Our target is bL25, a protein of the large ribosomal subunit, here from cyanobacteria. The site spans several strands, an arginine-bearing helix and nearby loops.

Here is the target sequence: MALSIECQQRPEKVNPRALRREGLIPATLYGHNGAESISLVVDHKTAITMLRSVTVKETPIEVKIPHLSWEGEAVVQEIQCHPWRRNLYHLAFFAGKK

And here is our starting minibinder, 89 residues long: DDMERIKRELREAAKRGANLIVEFYEPNASKKEVKRALDKWSDLYQDLVDYVSDNGEFIIYSTELIIERVRGGDRYNLVFRIVLKPRNQ

Structure prediction before any mutation:
Amino acid sequence: MALSIECQQRPEKVNPRALRREGLIPATLYGHNGAESISLVVDHKTAITMLRSVTVKETPIEVKIPHLSWEGEAVVQEIQCHPWRRNLYHLAFFAGKK
Amino acid sequence: DDMERIKRELREAAKRGANLIVEFYEPNASKKEVKRALDKWSDLYQDLVDYVSDNGEFIIYSTELIIERVRGGDRYNLVFRIVLKPRNQ
């Protein structure tokens, strides 16, 4: 059973720090269409819960972006946390060839 | 400021296909100076993550925070090191 996560398209010109203060985590999805990337946000609690079951670069997950009617398989390619406070700053999803 | 310098260094490293090592050092710091340095570096790190995540050319490969007590006192030497590598190398 594949894990899934719902993300929303990131509003333009929103300060990432403001997003984090509101319980959202900036994310990026790339590899789905050439050099294109999609700027996303995901709920912090949802992201942390998913990451408990994920091996970076390995675990397939279904990423769903309802506003774009987009669904696809990806892996968590990168996780960026604060190095000593350990709070989550950013997620990168790679939806390219395995 | 520090972030503008780092952006400039990343652009130069990209031309060479090279890693970039960024270091911050706070020598002989009091407890107050430690807190101030860590808060400053934390803010900078958040800006750096935001920059490289959207830019796409570099990833943060590793980070290291070293705190060593200076002989005989409540003073510390701090080093914060960040290694950035080109994405997909």

Every structure and outcome that follows is computed rather than measured, so real binding may differ. We compare each mutant with the incumbent, the best design so far.

We begin with Leu38His/Arg87Lys. The binder's Leu38, in its second helix, rests on target Trp84, while its loop residue Arg87 pairs with target Glu78. The mutations are predicted to weaken binding. No reliable bound arrangement emerges, so we cannot apportion the loss.

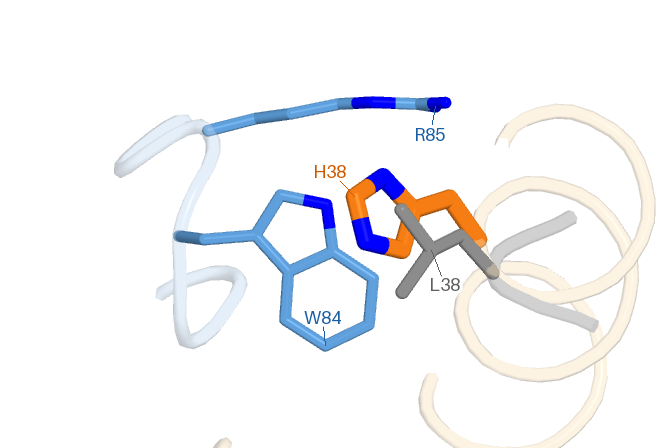
Leu38His beside target Trp84 and Arg85, with the old side chain gray, the new one orange and target residues blue. Each close-up shows one of several predicted models, with close polar atoms joined by dashes; only those that persist from model to model count as bonds in the text.

Next is Gln46Asp/Asp54Gln. Gln46, on the second helix, touches target Arg17, Arg20 and Tyr89, hydrogen-bonding to Arg20; the binder's loop residue Asp54 pairs with target Arg10. The predicted binding outlook is negative. Asp46 bonds to Arg20 and Tyr89, but Gln54 only grazes Arg10, and that lost salt bridge may outweigh any gain.

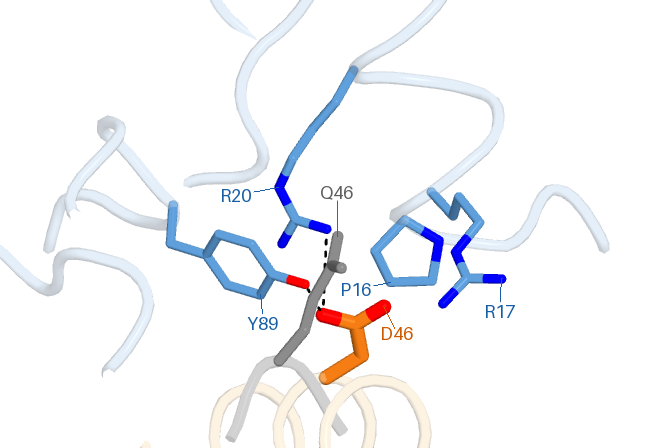
Gln46Asp with target Arg17, Arg20 and Tyr89.

Gln46Glu changes that same glutamine alone. Compared with the incumbent, this mutant shows a gain in predicted affinity, and we carry it forward. Glu46 forms salt bridges with both target Arg17 and Arg20 while still touching Tyr89. It probably benefits from adding negative charge without sacrificing reach.

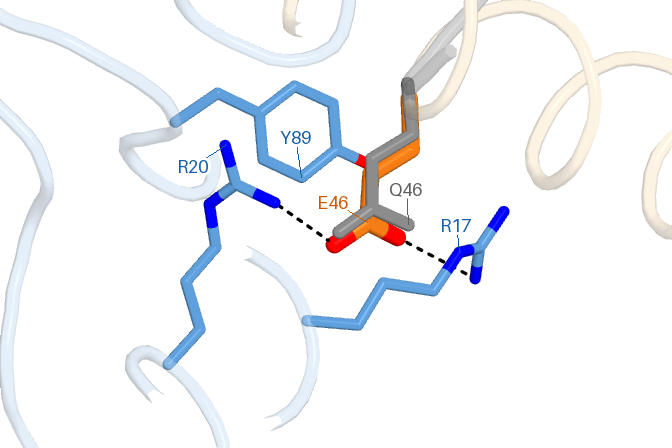
Gln46Glu with target Arg17, Arg20 and Tyr89.

Glu46Phe/Phe80Val replaces that glutamate and the binder's third-strand Phe80, which lies against target Pro83 and Trp84. The pair greatly weakens modelled binding. The binder cannot be placed confidently; losing both charge and aromatic packing is a plausible cause.

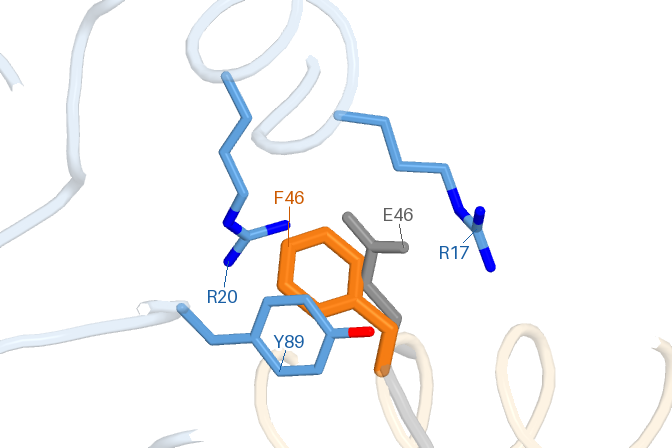
Glu46Phe, laid onto the earlier design's pose, with target Arg17, Arg20 and Tyr89.

Now consider Asp43Trp/Ile60Pro. On the second helix, Asp43 makes a salt bridge and a backbone hydrogen bond with target Arg17; on the second strand, Ile60 brushes target Gln80. The computed outlook is positive, and this becomes the incumbent. Trp43 keeps the backbone bond and lies against Arg17, Pro60 settles onto Gln80, and binder Asp54 gains hydrogen bonds to target Thr28 and His90. Aromatic rings pair well with arginine, though either mutation could be responsible.

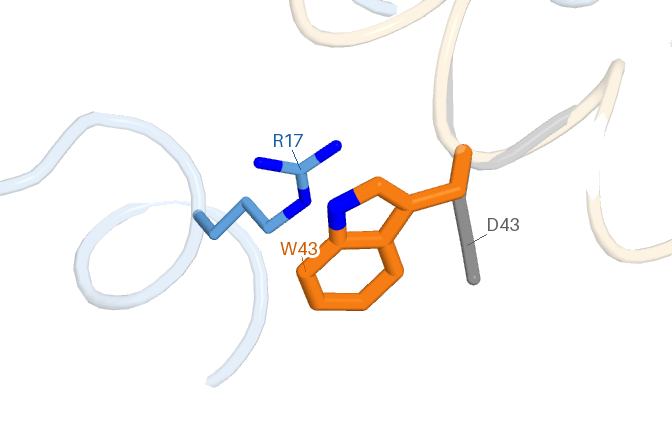
Asp43Trp beside target Arg17.

Glu46Met puts a neutral side chain where glutamate bridges target Arg17 and Arg20. Against the incumbent, it shows a large loss of predicted affinity. Methionine still touches Arg17 and Tyr89 but forms neither salt bridge, suggesting that packing cannot substitute for charge here.

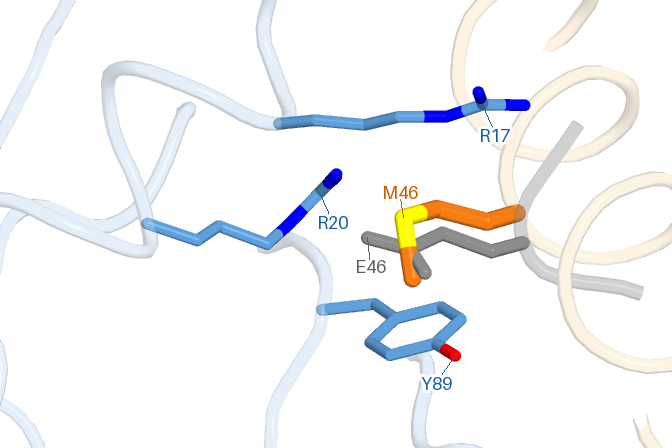
Glu46Met with target Arg17, Arg20 and Tyr89.

Asn55Leu/Ile59Thr alters a loop residue that skims target Ser37 and a second-strand residue resting on target Glu78. It is expected to weaken binding. Leu55 has no lasting contact, while Thr59 adds hydrogen bonds to target Glu78 and Gln80, so the contacts do not readily explain the loss.

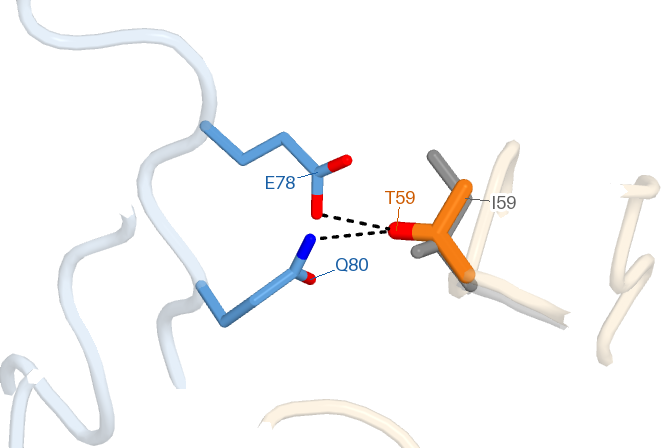
Ile59Thr beside target Glu78 and Gln80.

In Trp41Phe/Pro60Val, we change a second-helix tryptophan that hardly reaches target Trp84, and the proline on target Gln80. The predicted outlook is unfavorable. Both replacements pack against those partners, but hydrogen bonds vanish from binder Ser42 to target Arg85 and from binder Asp54 to target His90, perhaps reflecting a shifted fit.

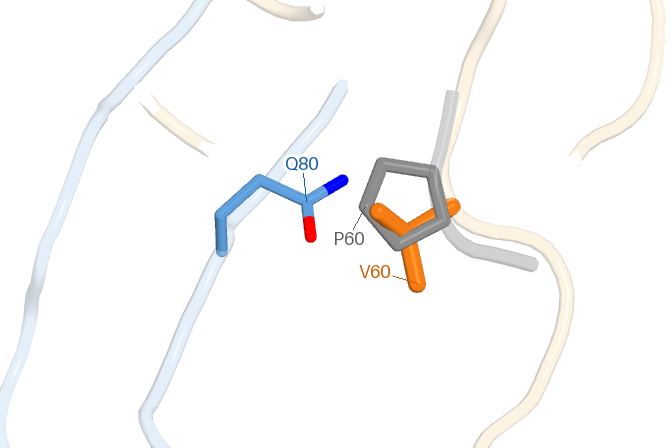
Pro60Val beside target Gln80.

Tyr45Met/Ser53His changes two second-helix residues: Tyr45 contacts target Pro83 and Tyr89, and Ser53 contacts target His90. Predicted affinity falls far below the incumbent's. Without a dependable complex, we can only suspect lost ring packing or crowding by histidine.

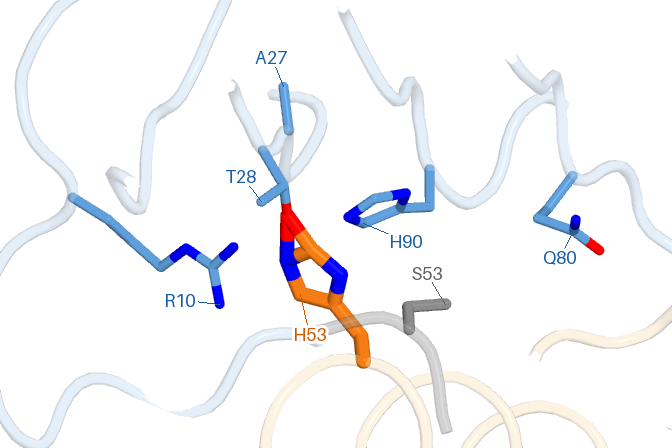
Ser53His with target Thr28, Gln80 and His90.

Then comes Ser42Ala/Ile59Tyr. Ser42, on the second helix, hydrogen-bonds to target His82 and Arg85, and Ile59 leans on target Glu78. The mutations improve predicted binding, and we keep both. Ala42 trades its hydrogen bonds for packing against His82 and Trp84, Tyr59 stays on Glu78, and binder Pro60 gains a backbone hydrogen bond to target Gln80. A snugger fit may explain this, though neither mutation is tested alone.

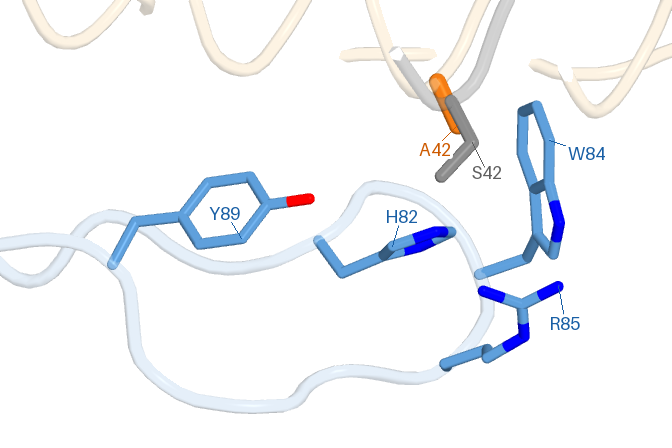
Ser42Ala with target His82, Trp84 and Arg85.

Glu46Met/Asp47Tyr replaces neighboring helix acids, both paired with target Arg17, and Glu46 with Arg20 too. The modelled outlook is strongly negative. Met46 retains only target Tyr89, Tyr47 finds no stable partner, and binder Trp43 loses its backbone bond to Arg17. The arginines appear to need those opposing charges.

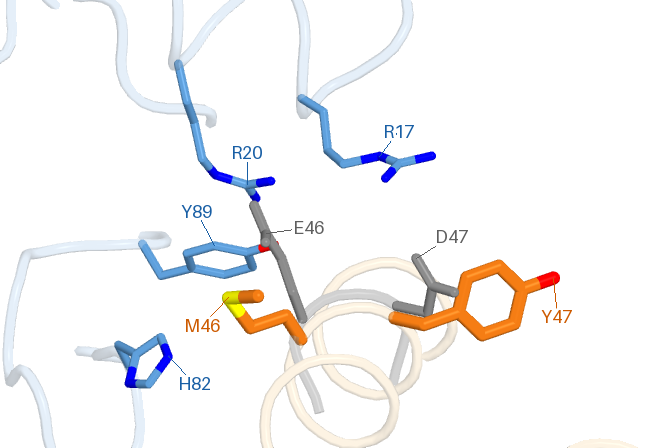
Glu46Met/Asp47Tyr with target Arg17, Arg20 and Tyr89.

Glu46Ala/Asp50Gln changes the same glutamate and, one turn along, Asp50, which touches target Pro16 and pairs with Arg20. Relative to the incumbent, computed affinity drops steeply. No trustworthy placement results, possibly because both acidic partners of Arg20 are gone.

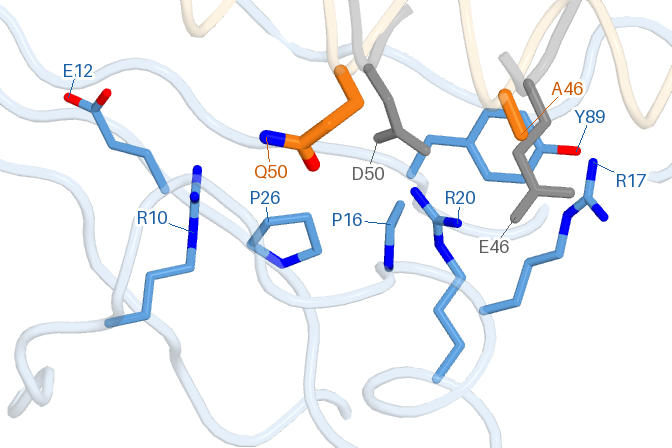
Glu46Ala/Asp50Gln with target Pro16, Arg17 and Arg20.

Phe58Pro alters a second-strand residue with no consistent target contact. It is predicted to weaken binding. Proline makes none either, so contacts offer no explanation; it may distort the strand leading to binder Tyr59 and Pro60.

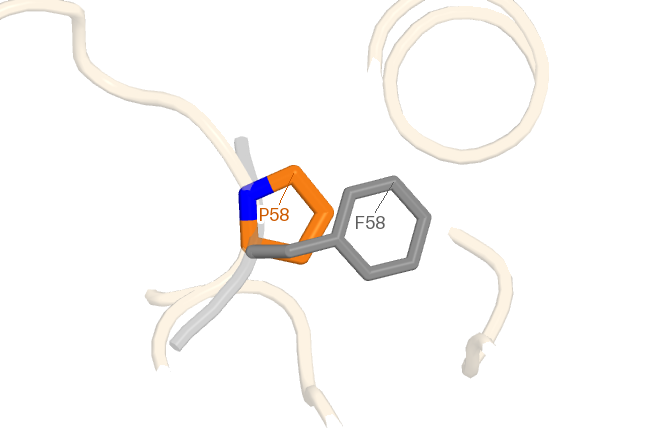
Phe58Pro, with no target residue close enough to draw.

Met3Leu sits in the first helix, where methionine does not engage the target. The predicted outlook is neutral, and the incumbent stays. Leucine is similarly uninvolved, as we might expect of a conservative swap outside the interface.

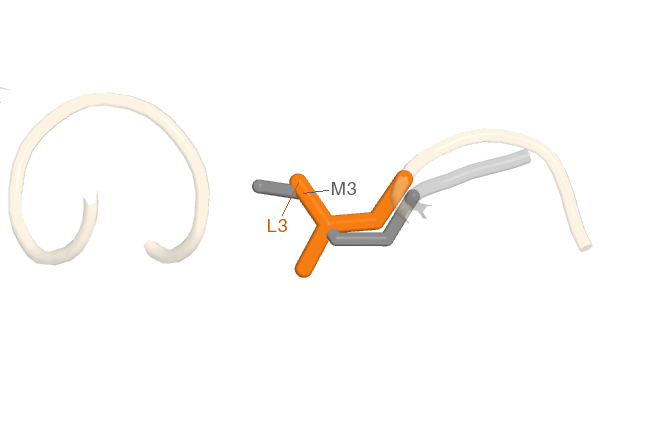
Met3Leu, with no target residue close enough to draw.

Trp43Asp/Pro60Ile restores the starting residues where tryptophan meets target Arg17 and proline meets target Gln80. Compared with the incumbent, this mutant shows a large predicted loss of affinity. Asp43 regains its salt bridge, but Ile60 scarcely reaches Gln80 and binder Ala42 leaves target Trp84. The salt bridge apparently cannot repay the lost packing and backbone bond to Gln80.

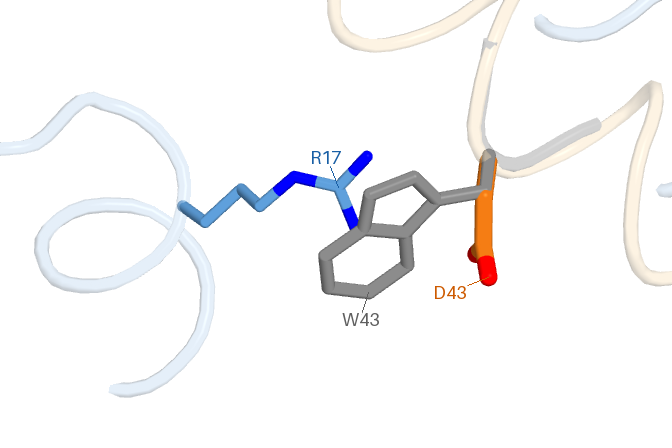
Trp43Asp beside target Arg17.

Asp54Pro replaces the loop acid that pairs with target Arg10 and hydrogen-bonds to Thr28. It weakens modelled binding. Proline merely brushes target Thr28 and Ser37. As with glutamine earlier, the missing carboxylate is a likely cause.

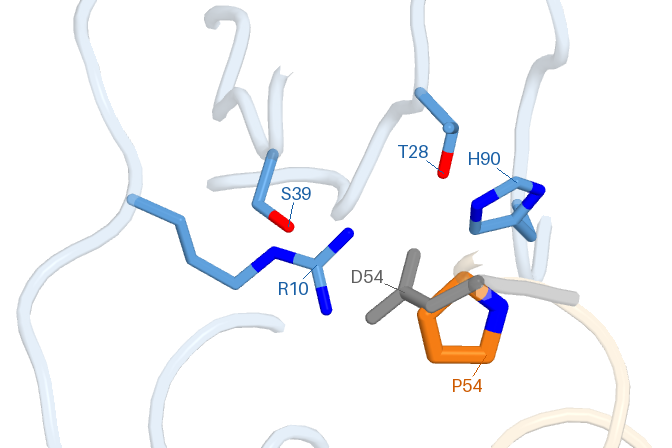
Asp54Pro with target Arg10, Thr28, Ser39 and His90.

Glu46His/Asp50Glu revisits the two acids that share target Arg20. The computed outlook is very unfavorable. The bound arrangement is uncertain; histidine's lack of negative charge fits the earlier losses, although the longer side chain at 50 may contribute.

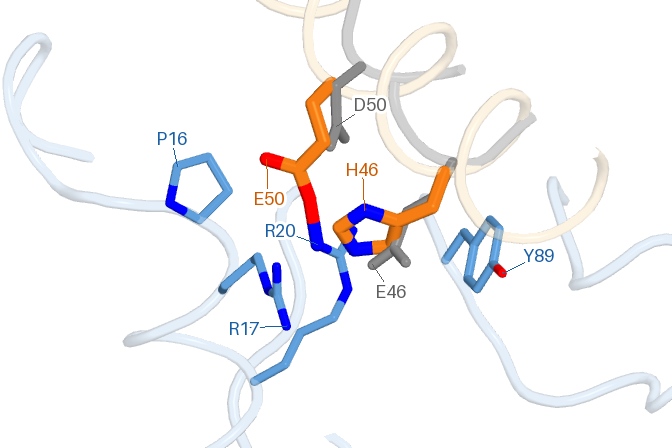
Glu46His/Asp50Glu with target Pro16, Arg17, Arg20 and Tyr89.

Glu46Asp/Arg87His shortens the acid facing target Arg17 and Arg20 and replaces the loop arginine contacting target Tyr30 and Glu78. Beside the incumbent, it shows much lower predicted affinity. No convincing complex forms in the model. Aspartate may fall short of bridging both arginines, and mostly neutral histidine is probably a poorer partner for Glu78.

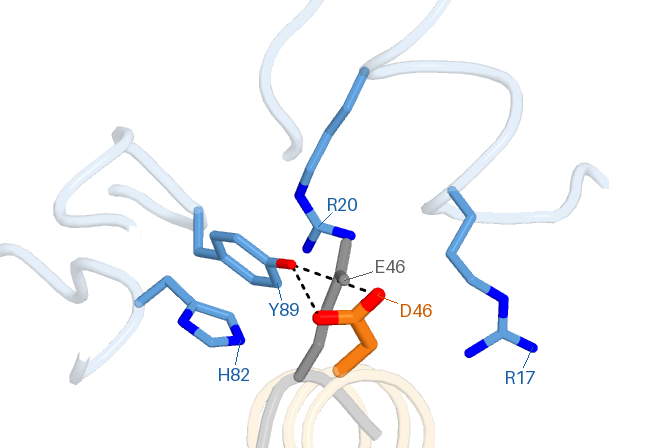
Glu46Asp with target Arg17, Arg20, His82 and Tyr89.

Our best design therefore carries Ser42Ala/Asp43Trp/Gln46Glu/Ile59Tyr/Ile60Pro. It is predicted to bind far better than the start, with a confidently modelled interface.

Here is its sequence: DDMERIKRELREAAKRGANLIVEFYEPNASKKEVKRALDKWAWLYEDLVDYVSDNGEFYPYSTELIIERVRGGDRYNLVFRIVLKPRNQ

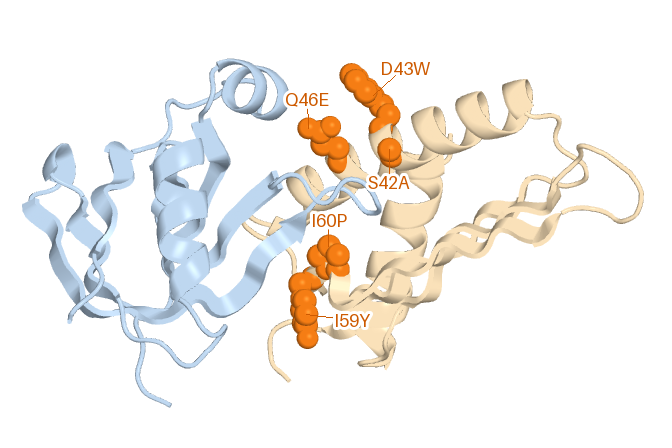
The final complex, with the target pale blue, the binder pale orange and the changed side chains as orange spheres.

So what does this target want? The predictions favor acids facing its arginines. The clearest case is binder Glu46, with the charge and length to bridge target Arg17 and Arg20. Binder Asp47 and Asp50 support it, while Asp54 meets target Arg10. With the charges reversed, binder Arg87 meets target Glu78.

Around these pairs, the predictions favor close packing, with binder Leu38, Tyr45, Leu65 and Phe80 covering the target's Pro83 and Trp84 loop. They also favor tryptophan at binder position 43 together with proline at 60, and a small alanine at 42 together with tyrosine at 59, each supported only as a pair.

They argue against neutral residues at binder positions 46 and 54, and against proline at 58, even though it is accommodated at 60. Nor should we assume that an added hydrogen bond or salt bridge is progress, since several mutants gain one and still lose predicted affinity.